# Interface replacements in a minibinder against an anti-sigma factor antagonist

A phenylalanine, the only aromatic residue of the binding site, lies among leucines, an isoleucine and a valine on the anti-sigma factor antagonist of a Paracoccaceae bacterium. Serines and charged side chains share this largely helical surface.

Target sequence: MDINATKEGNILISKPLGRLDGTNSRDFEENLKSQLNDDIQNLIIDLEDLVYISSAGLRAILLLAKTLNSKGQKLVLCSLSDQIMEVFEISGFNKVISIHSDRASAISSMG

Starting 77-residue minibinder: SAEELRRALEEAIEELGDPAESLRVLFPGQFGLAEEMIELAKEYKGKVKASKTAGEAEAVFKEFLKKMRELVAKAEQ

Folding the sequences together gives this model.
Amino acid sequence: MDINATKEGNILISKPLGRLDGTNSRDFEENLKSQLNDDIQNLIIDLEDLVYISSAGLRAILLLAKTLNSKGQKLVLCSLSDQIMEVFEISGFNKVISIHSDRASAISSMG
Amino acid sequence: SAEELRRALEEAIEELGDPAESLRVLFPGQFGLAEEMIELAKEYKGKVKASKTAGEAEAVFKEFLKKMRELVAKAEQ
Repeated sequence: MDINATKEGNILISKPLGRLDGTNSRDFEENLKSQLNDDIQNLIIDLEDLVYISSAGLRAILLLAKTLNSKGQKLVLCSLSDQIMEVFEISGFNKVISIHSDRASAISSMG
Repeated sequence: SAEELRRALEEAIEELGDPAESLRVLFPGQFGLAEEMIELAKEYKGKVKASKTAGEAEAVFKEFLKKMRELVAKAEQ
């Protein structure tokens, strides 16, 4: 999986492409965790180009959110398609992870 | 076949219920919601397994999705 991550101030922005599932979720999680530090403390995952997510992918996002929350840091999501949003709503993950309509809104939530 | 459909729908229910276990363990503030989601998935997996026809199994699965969505929505304050 292509892990496309950029930095804006203290925010890491990741935009995974295609599928997030059992074949790549561990690598996705580990790669993003390795880029977070004292200077880069918050994470936005932009799901605009995600077409599929499995339970393993959902777990990876939840674990990242828990890790950041334990440090007083934030993980938010943005740009979910209707299909992906339904998955998050059925899973209950929308109760513990903030979801925004677009990247600009997600960035504003961290200010 | 009906048997193949039942097996596929049981697996789908399990896949949709698996995230609730992670929610239960990792976010204790959602323990009650997560426990209800786990129980609902168990109940409906059993109902799909007991279905007699493909149509019945599909109807049970659609009911599961509706109830799961309602359950999560009600948890919001």

All structures and outcomes here come from computation, not from experiment.

Initially, the binder's first helix and the following loop meet target S55, R59, L62, K66, F93 and V96. Its second helix touches target S91, and its third reaches target E86, I90 and K95. Each design modifies the running best, and replacements are carried forward only where stated.

## 1. S22A

When S22A is introduced into the starting design, predicted binding holds steady. Alanine in the first helix gives up serine's hydrogen bond to target R59 and only grazes R59 and L62, suggesting that the bond is dispensable.

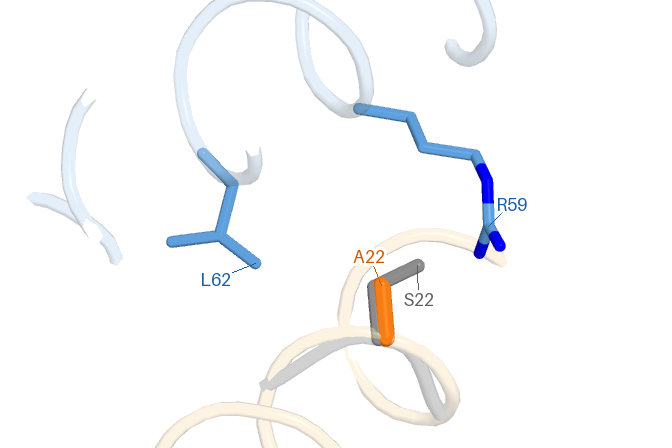
S22A beside target R59 and L62, with the old side chain gray, the new one orange and target residues blue. Here and below, any dashes link polar atoms that lie close in one sampled model; the text follows the consensus of the predictions, so the two can differ.

## 2. S22K + L26N + M37Q

The binder is changed by S22K + L26N + M37Q, and severe impairment of binding is predicted. The original residues contact target R59, L62, L63, K66 and S91. The variant cannot be placed reliably, and no single replacement can be blamed.

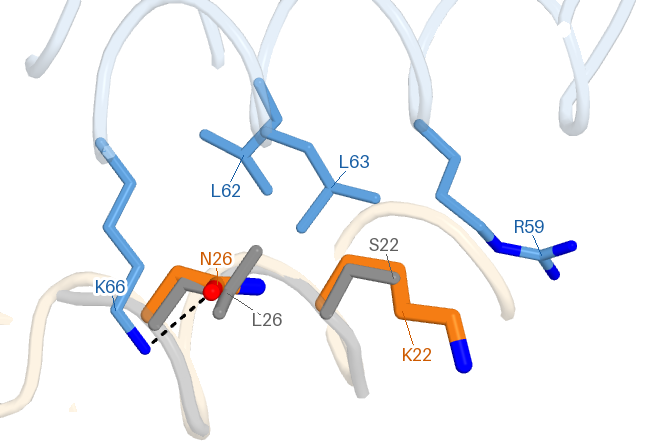
L26N and S22K near target R59, L62, L63 and K66.

## 3. P28G

The complex bearing P28G is predicted to be looser than with the running best. This loop proline only brushes target K66, so contacts explain little. Glycine may make the loop too flexible, though the variant's placement is uncertain.

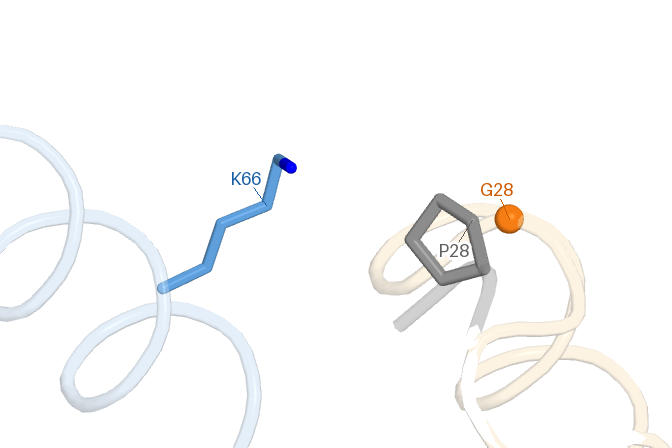
P28G beside target K66.

## 4. V72Y

Predicted binding by the V72Y variant trails that of the running best by a wide margin. Valine in the third helix rests against target G92 and K95, with a backbone hydrogen bond to K95. Tyrosine yields no dependable arrangement, perhaps for lack of room.

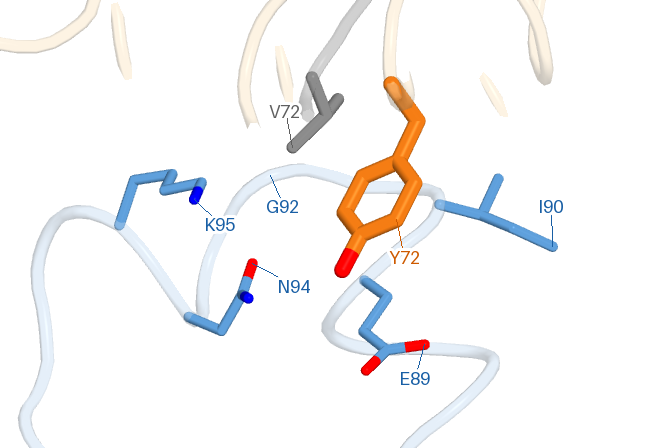
V72Y near target E89, G92 and K95.

## 5. E15Y + P19Y + M37F

When E15Y + P19Y + M37F is introduced, modelled binding declines sharply. Binder E15 originally hydrogen-bonds to target S55, P19 meets target S55, L58 and F93, and M37 meets target S91. The aromatic rings may together overcrowd these sites, as no convincing complex emerges.

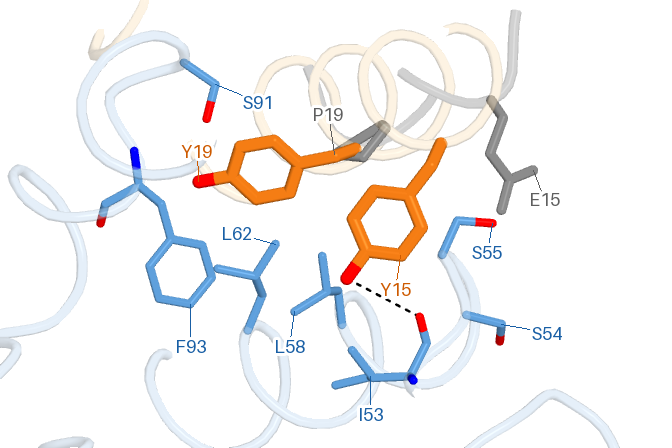
P19Y and E15Y near target S55, L58 and F93.

## 6. L23W + Q30Y + M37Y

The binder receives L23W + Q30Y + M37Y, and a large loss of predicted binding follows. Binder L23 and Q30 previously lie against target V96, and M37 against target S91. Excess bulk is again plausible, but the new contacts are unresolved.

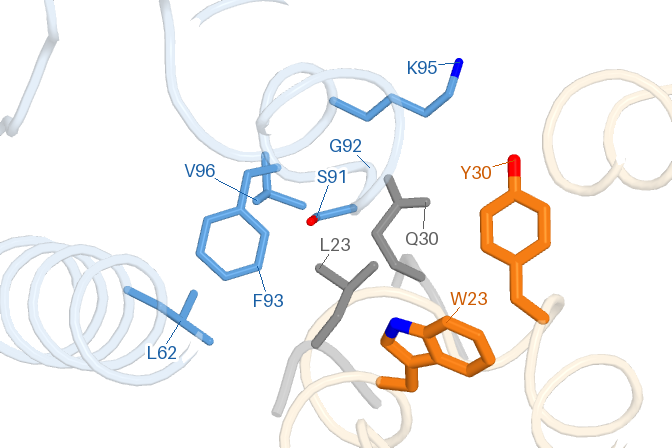
L23W and Q30Y near target L62, F93 and V96.

## 7. V72I

The complex bearing V72I is expected to be looser than with the running best. Isoleucine adds just one carbon beside target G92 and K95, yet the binder's position becomes uncertain. Together with the larger penalty for tyrosine, this suggests a tight space.

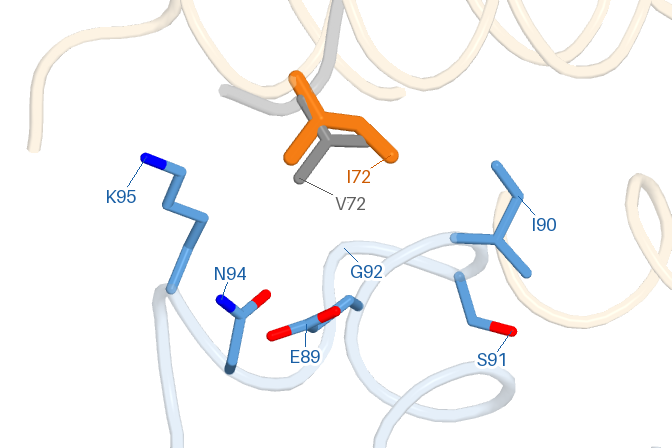
V72I near target E89, G92 and K95.

## 8. L26N + M37Q + R69K

Predicted binding by the L26N + M37Q + R69K variant far surpasses that of the running best, and all three replacements are carried forward. Binder N26 gives up leucine's contacts with target L62 and L63, instead lying against K66 and hydrogen-bonding to it. In the second helix, Q37 trades methionine's contact with target S91 for hydrogen bonds to the backbone of I90 and S91, a role suited to an amide.

Binder K69 keeps the salt bridge to target E86, adds one to E89 and touches I90. Elsewhere, binder L23, V72 and Q77 gain contacts with target F93, E89 and K95, respectively. Credit cannot be divided, but the overlap with design 2 casts suspicion on S22K there.

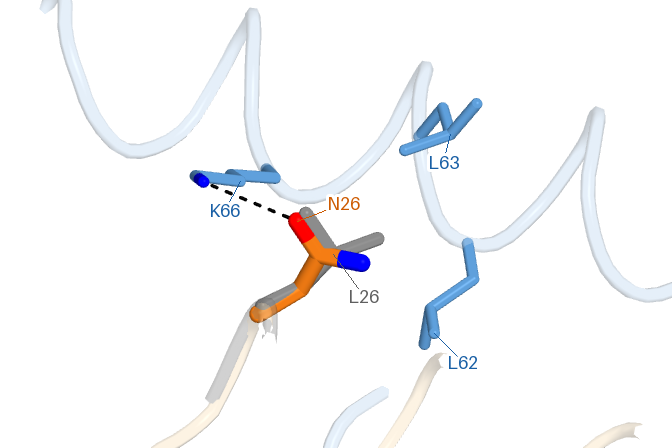
L26N beside target L62, L63 and K66.

## 9. P19L + S22K + Q30K

When P19L + S22K + Q30K enters the new running best, predicted binding declines steeply. Beforehand, binder P19 contacts target S55, L58, S91 and F93, S22 skims target R59 and L62, and Q30 meets target V96. Without a trustworthy model of the variant, the cause remains open.

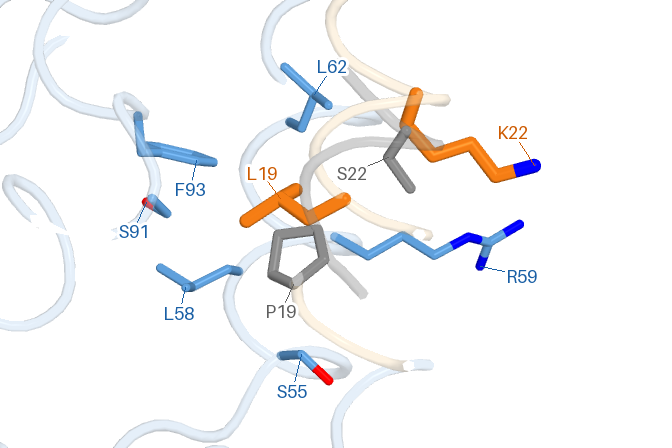
P19L and S22K near target S55, R59 and F93.

## 10. E15Q + L16K + L23Q

The binder is changed by E15Q + L16K + L23Q, with severe impairment of computed binding. At stake are E15's hydrogen bonds to target S55 and the leucines' contacts with target I90, F93 and V96. No reliable complex results, plausibly because polar side chains suit those nonpolar partners poorly.

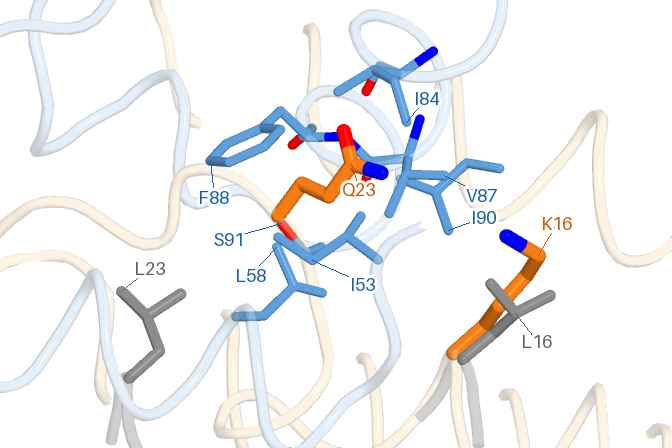
L23Q and L16K, laid onto the earlier design's pose, near target L58, I90 and S91.

## 11. S22K

The complex bearing S22K alone is predicted to be far looser than with the running best. Serine sits lightly against target R59 and L62, whereas lysine leaves the binding geometry uncertain. Since alanine is tolerated, a long cationic side chain near R59 probably causes crowding or repulsion, which could also account for designs 2 and 9.

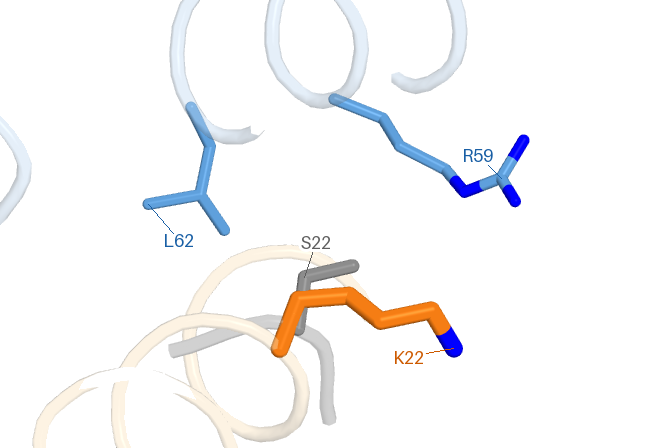
S22K beside target R59 and L62.

## 12. E15D + P19G + K69F

Modelled binding by the E15D + P19G + K69F variant falls far behind that of the running best. Binder D15 keeps the hydrogen bonds to target S55 and also touches S54. However, G19 scarcely reaches target S55 and F93, and F69 loses the salt bridges to target E86 and E89. Binder S22 gains contact with target R59, while binder F27, V72 and Q77 each lose some contact. The combined losses probably dominate.

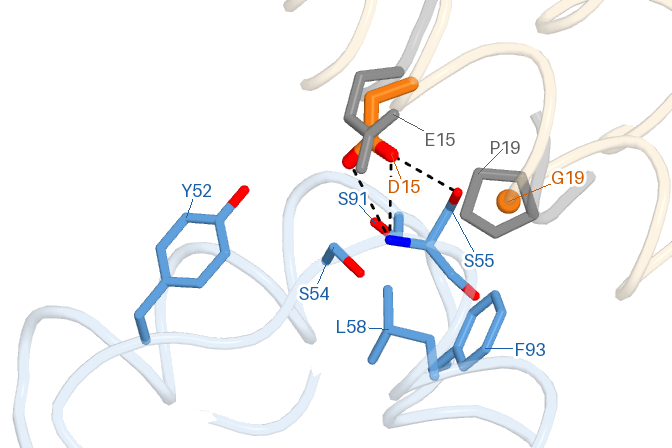
E15D and P19G near target S54, S55 and F93.

## 13. P19E + Q37M + A75R

When P19E + Q37M + A75R is introduced, expected binding drops markedly. The replacements put a charge near target L58 and F93, remove the amide bonded to the target backbone, and put arginine beside target K95, to which binder A75 makes a backbone hydrogen bond. Any could contribute, as the variant's contacts cannot be established.

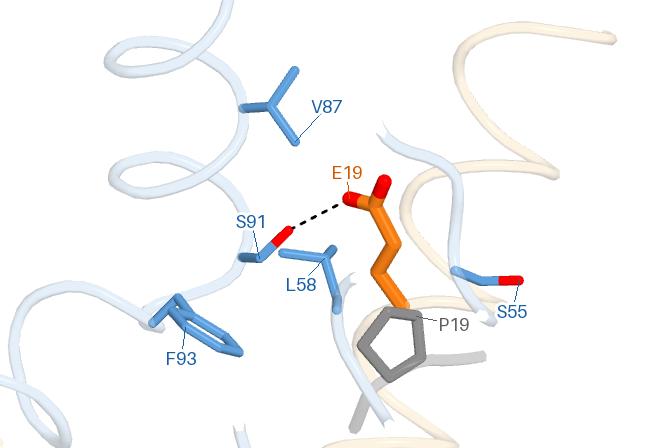
P19E near target S55, L58 and F93.

## 14. Q30K

The binder is changed by Q30K alone, and heavy impairment of binding is predicted. The loop glutamine rests on target V96, while lysine gives no credible placement. Positive charge may be unwelcome beside that valine and target K95, offering another explanation for design 9.

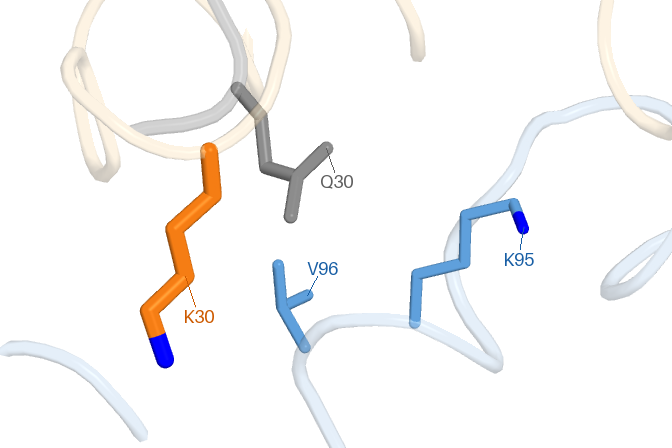
Q30K beside target K95 and V96.

## 15. F31A

The complex bearing F31A is predicted to be tighter than with the running best, and the replacement is kept. Neither side chain at this second-helix position makes lasting contact with the target, so contacts do not explain the gain.

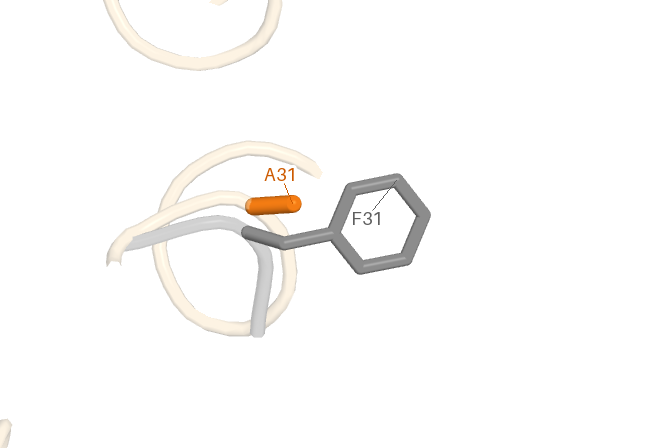
F31A, with no target residue close enough to be drawn.

## 16. K69A

Computed binding by the K69A variant lags far behind that of the running best. Lysine lies against target E86 and I90 and forms a salt bridge with E86, whereas alanine makes no persistent contact. This position appears to need reach and positive charge, consistent with design 12.

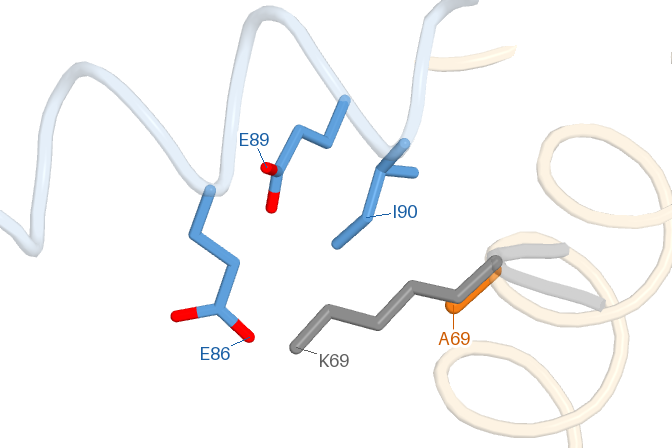
K69A near target E86, E89 and I90.

## 17. D18E

When D18E is introduced, predicted binding holds steady. Aspartate only grazes target S55, while the longer glutamate lies against it and forms a hydrogen bond. The cost of ordering and desolvating glutamate may cancel that benefit.

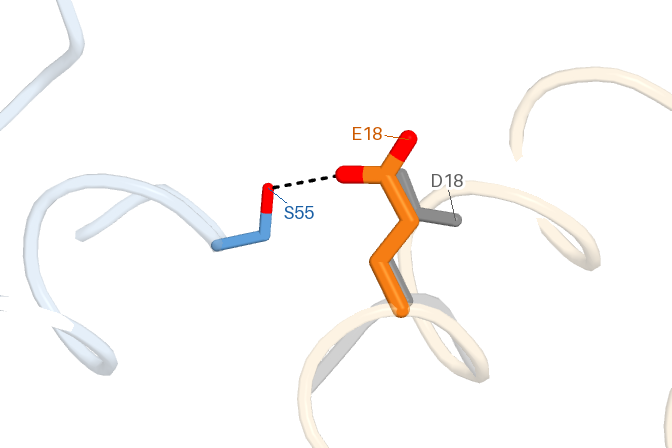
D18E beside target S55.

## 18. P19L

The binder is changed by P19L alone. Enhanced binding is predicted, and the replacement is kept. Leucine retains proline's contacts with target S55, L58 and F93 and extends to R59, probably filling this partly nonpolar patch better.

Binder L65 now touches target I90, and binder K69 exchanges its I90 contact for a salt bridge with target E89. Binder E15 loses its hydrogen bonds to target S55. The loss in design 9 thus appears to stem from its lysines.

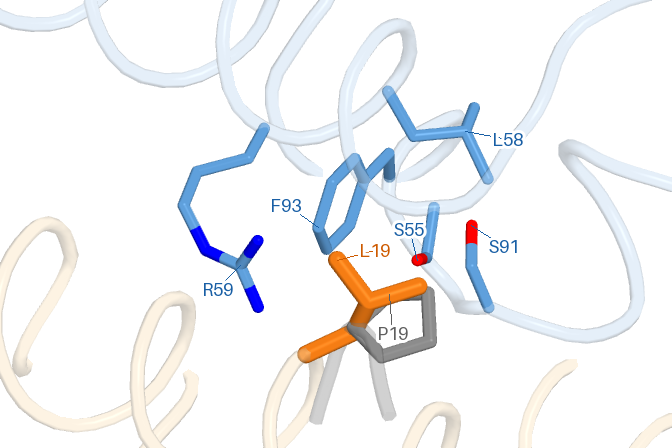
P19L near target S55, L58, R59 and F93.

## 19. E15S

The complex bearing E15S is predicted to be about as tight as with the running best. Glutamate now only brushes target S55, as does serine, so the interface changes little.

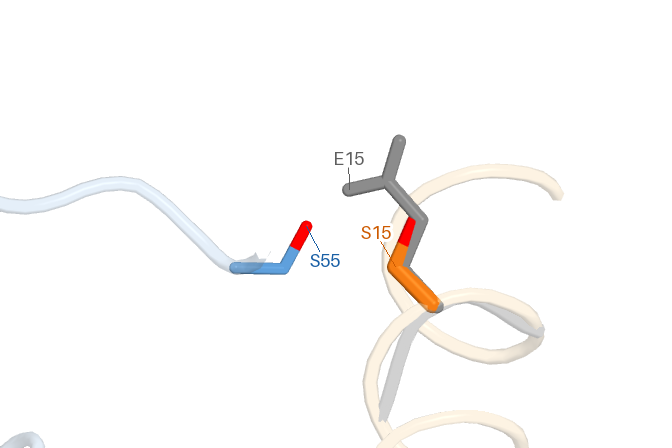
E15S beside target S55.

## Final design and target preferences

Design 18 is the overall best, combining P19L + L26N + F31A + M37Q + R69K. Its interface is confidently modelled, and its predicted binding far exceeds that of the start.

Final sequence: SAEELRRALEEAIEELGDLAESLRVNFPGQAGLAEEQIELAKEYKGKVKASKTAGEAEAVFKEFLKKMKELVAKAEQ

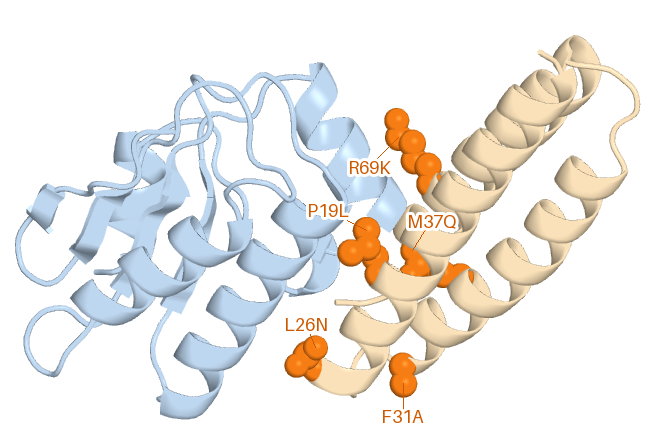
The final complex, with the target pale blue, the binder pale orange and side chains that differ from the start as orange spheres.

The predictions favor a nonpolar center, with binder L16, L19, L23 and F27 covering target I90, L58, F93, V96 and L62. Of these binder positions, only 19 is tested alone, and leucine outperforms proline there. Around the center, they favor a long, positive side chain at binder position 69, facing target E86 and E89, and a compact valine at 72, against target G92 and K95. Amides at binder positions 26 and 37 suit target K66 and the backbone of I90 and S91, although their benefit is seen only together with R69K. Alanine is preferred to phenylalanine at binder position 31 for reasons that remain unclear.

Individual hydrogen bonds to target S55 or R59 appear to matter little. The predictions disfavor lysine at binder positions 22 and 30, near target R59 and K95, where a small residue and glutamine, respectively, serve better. They also argue against glycine at binder position 28, enlarging valine 72, removing the positive side chain at 69, and adding several aromatic rings to the interface at once.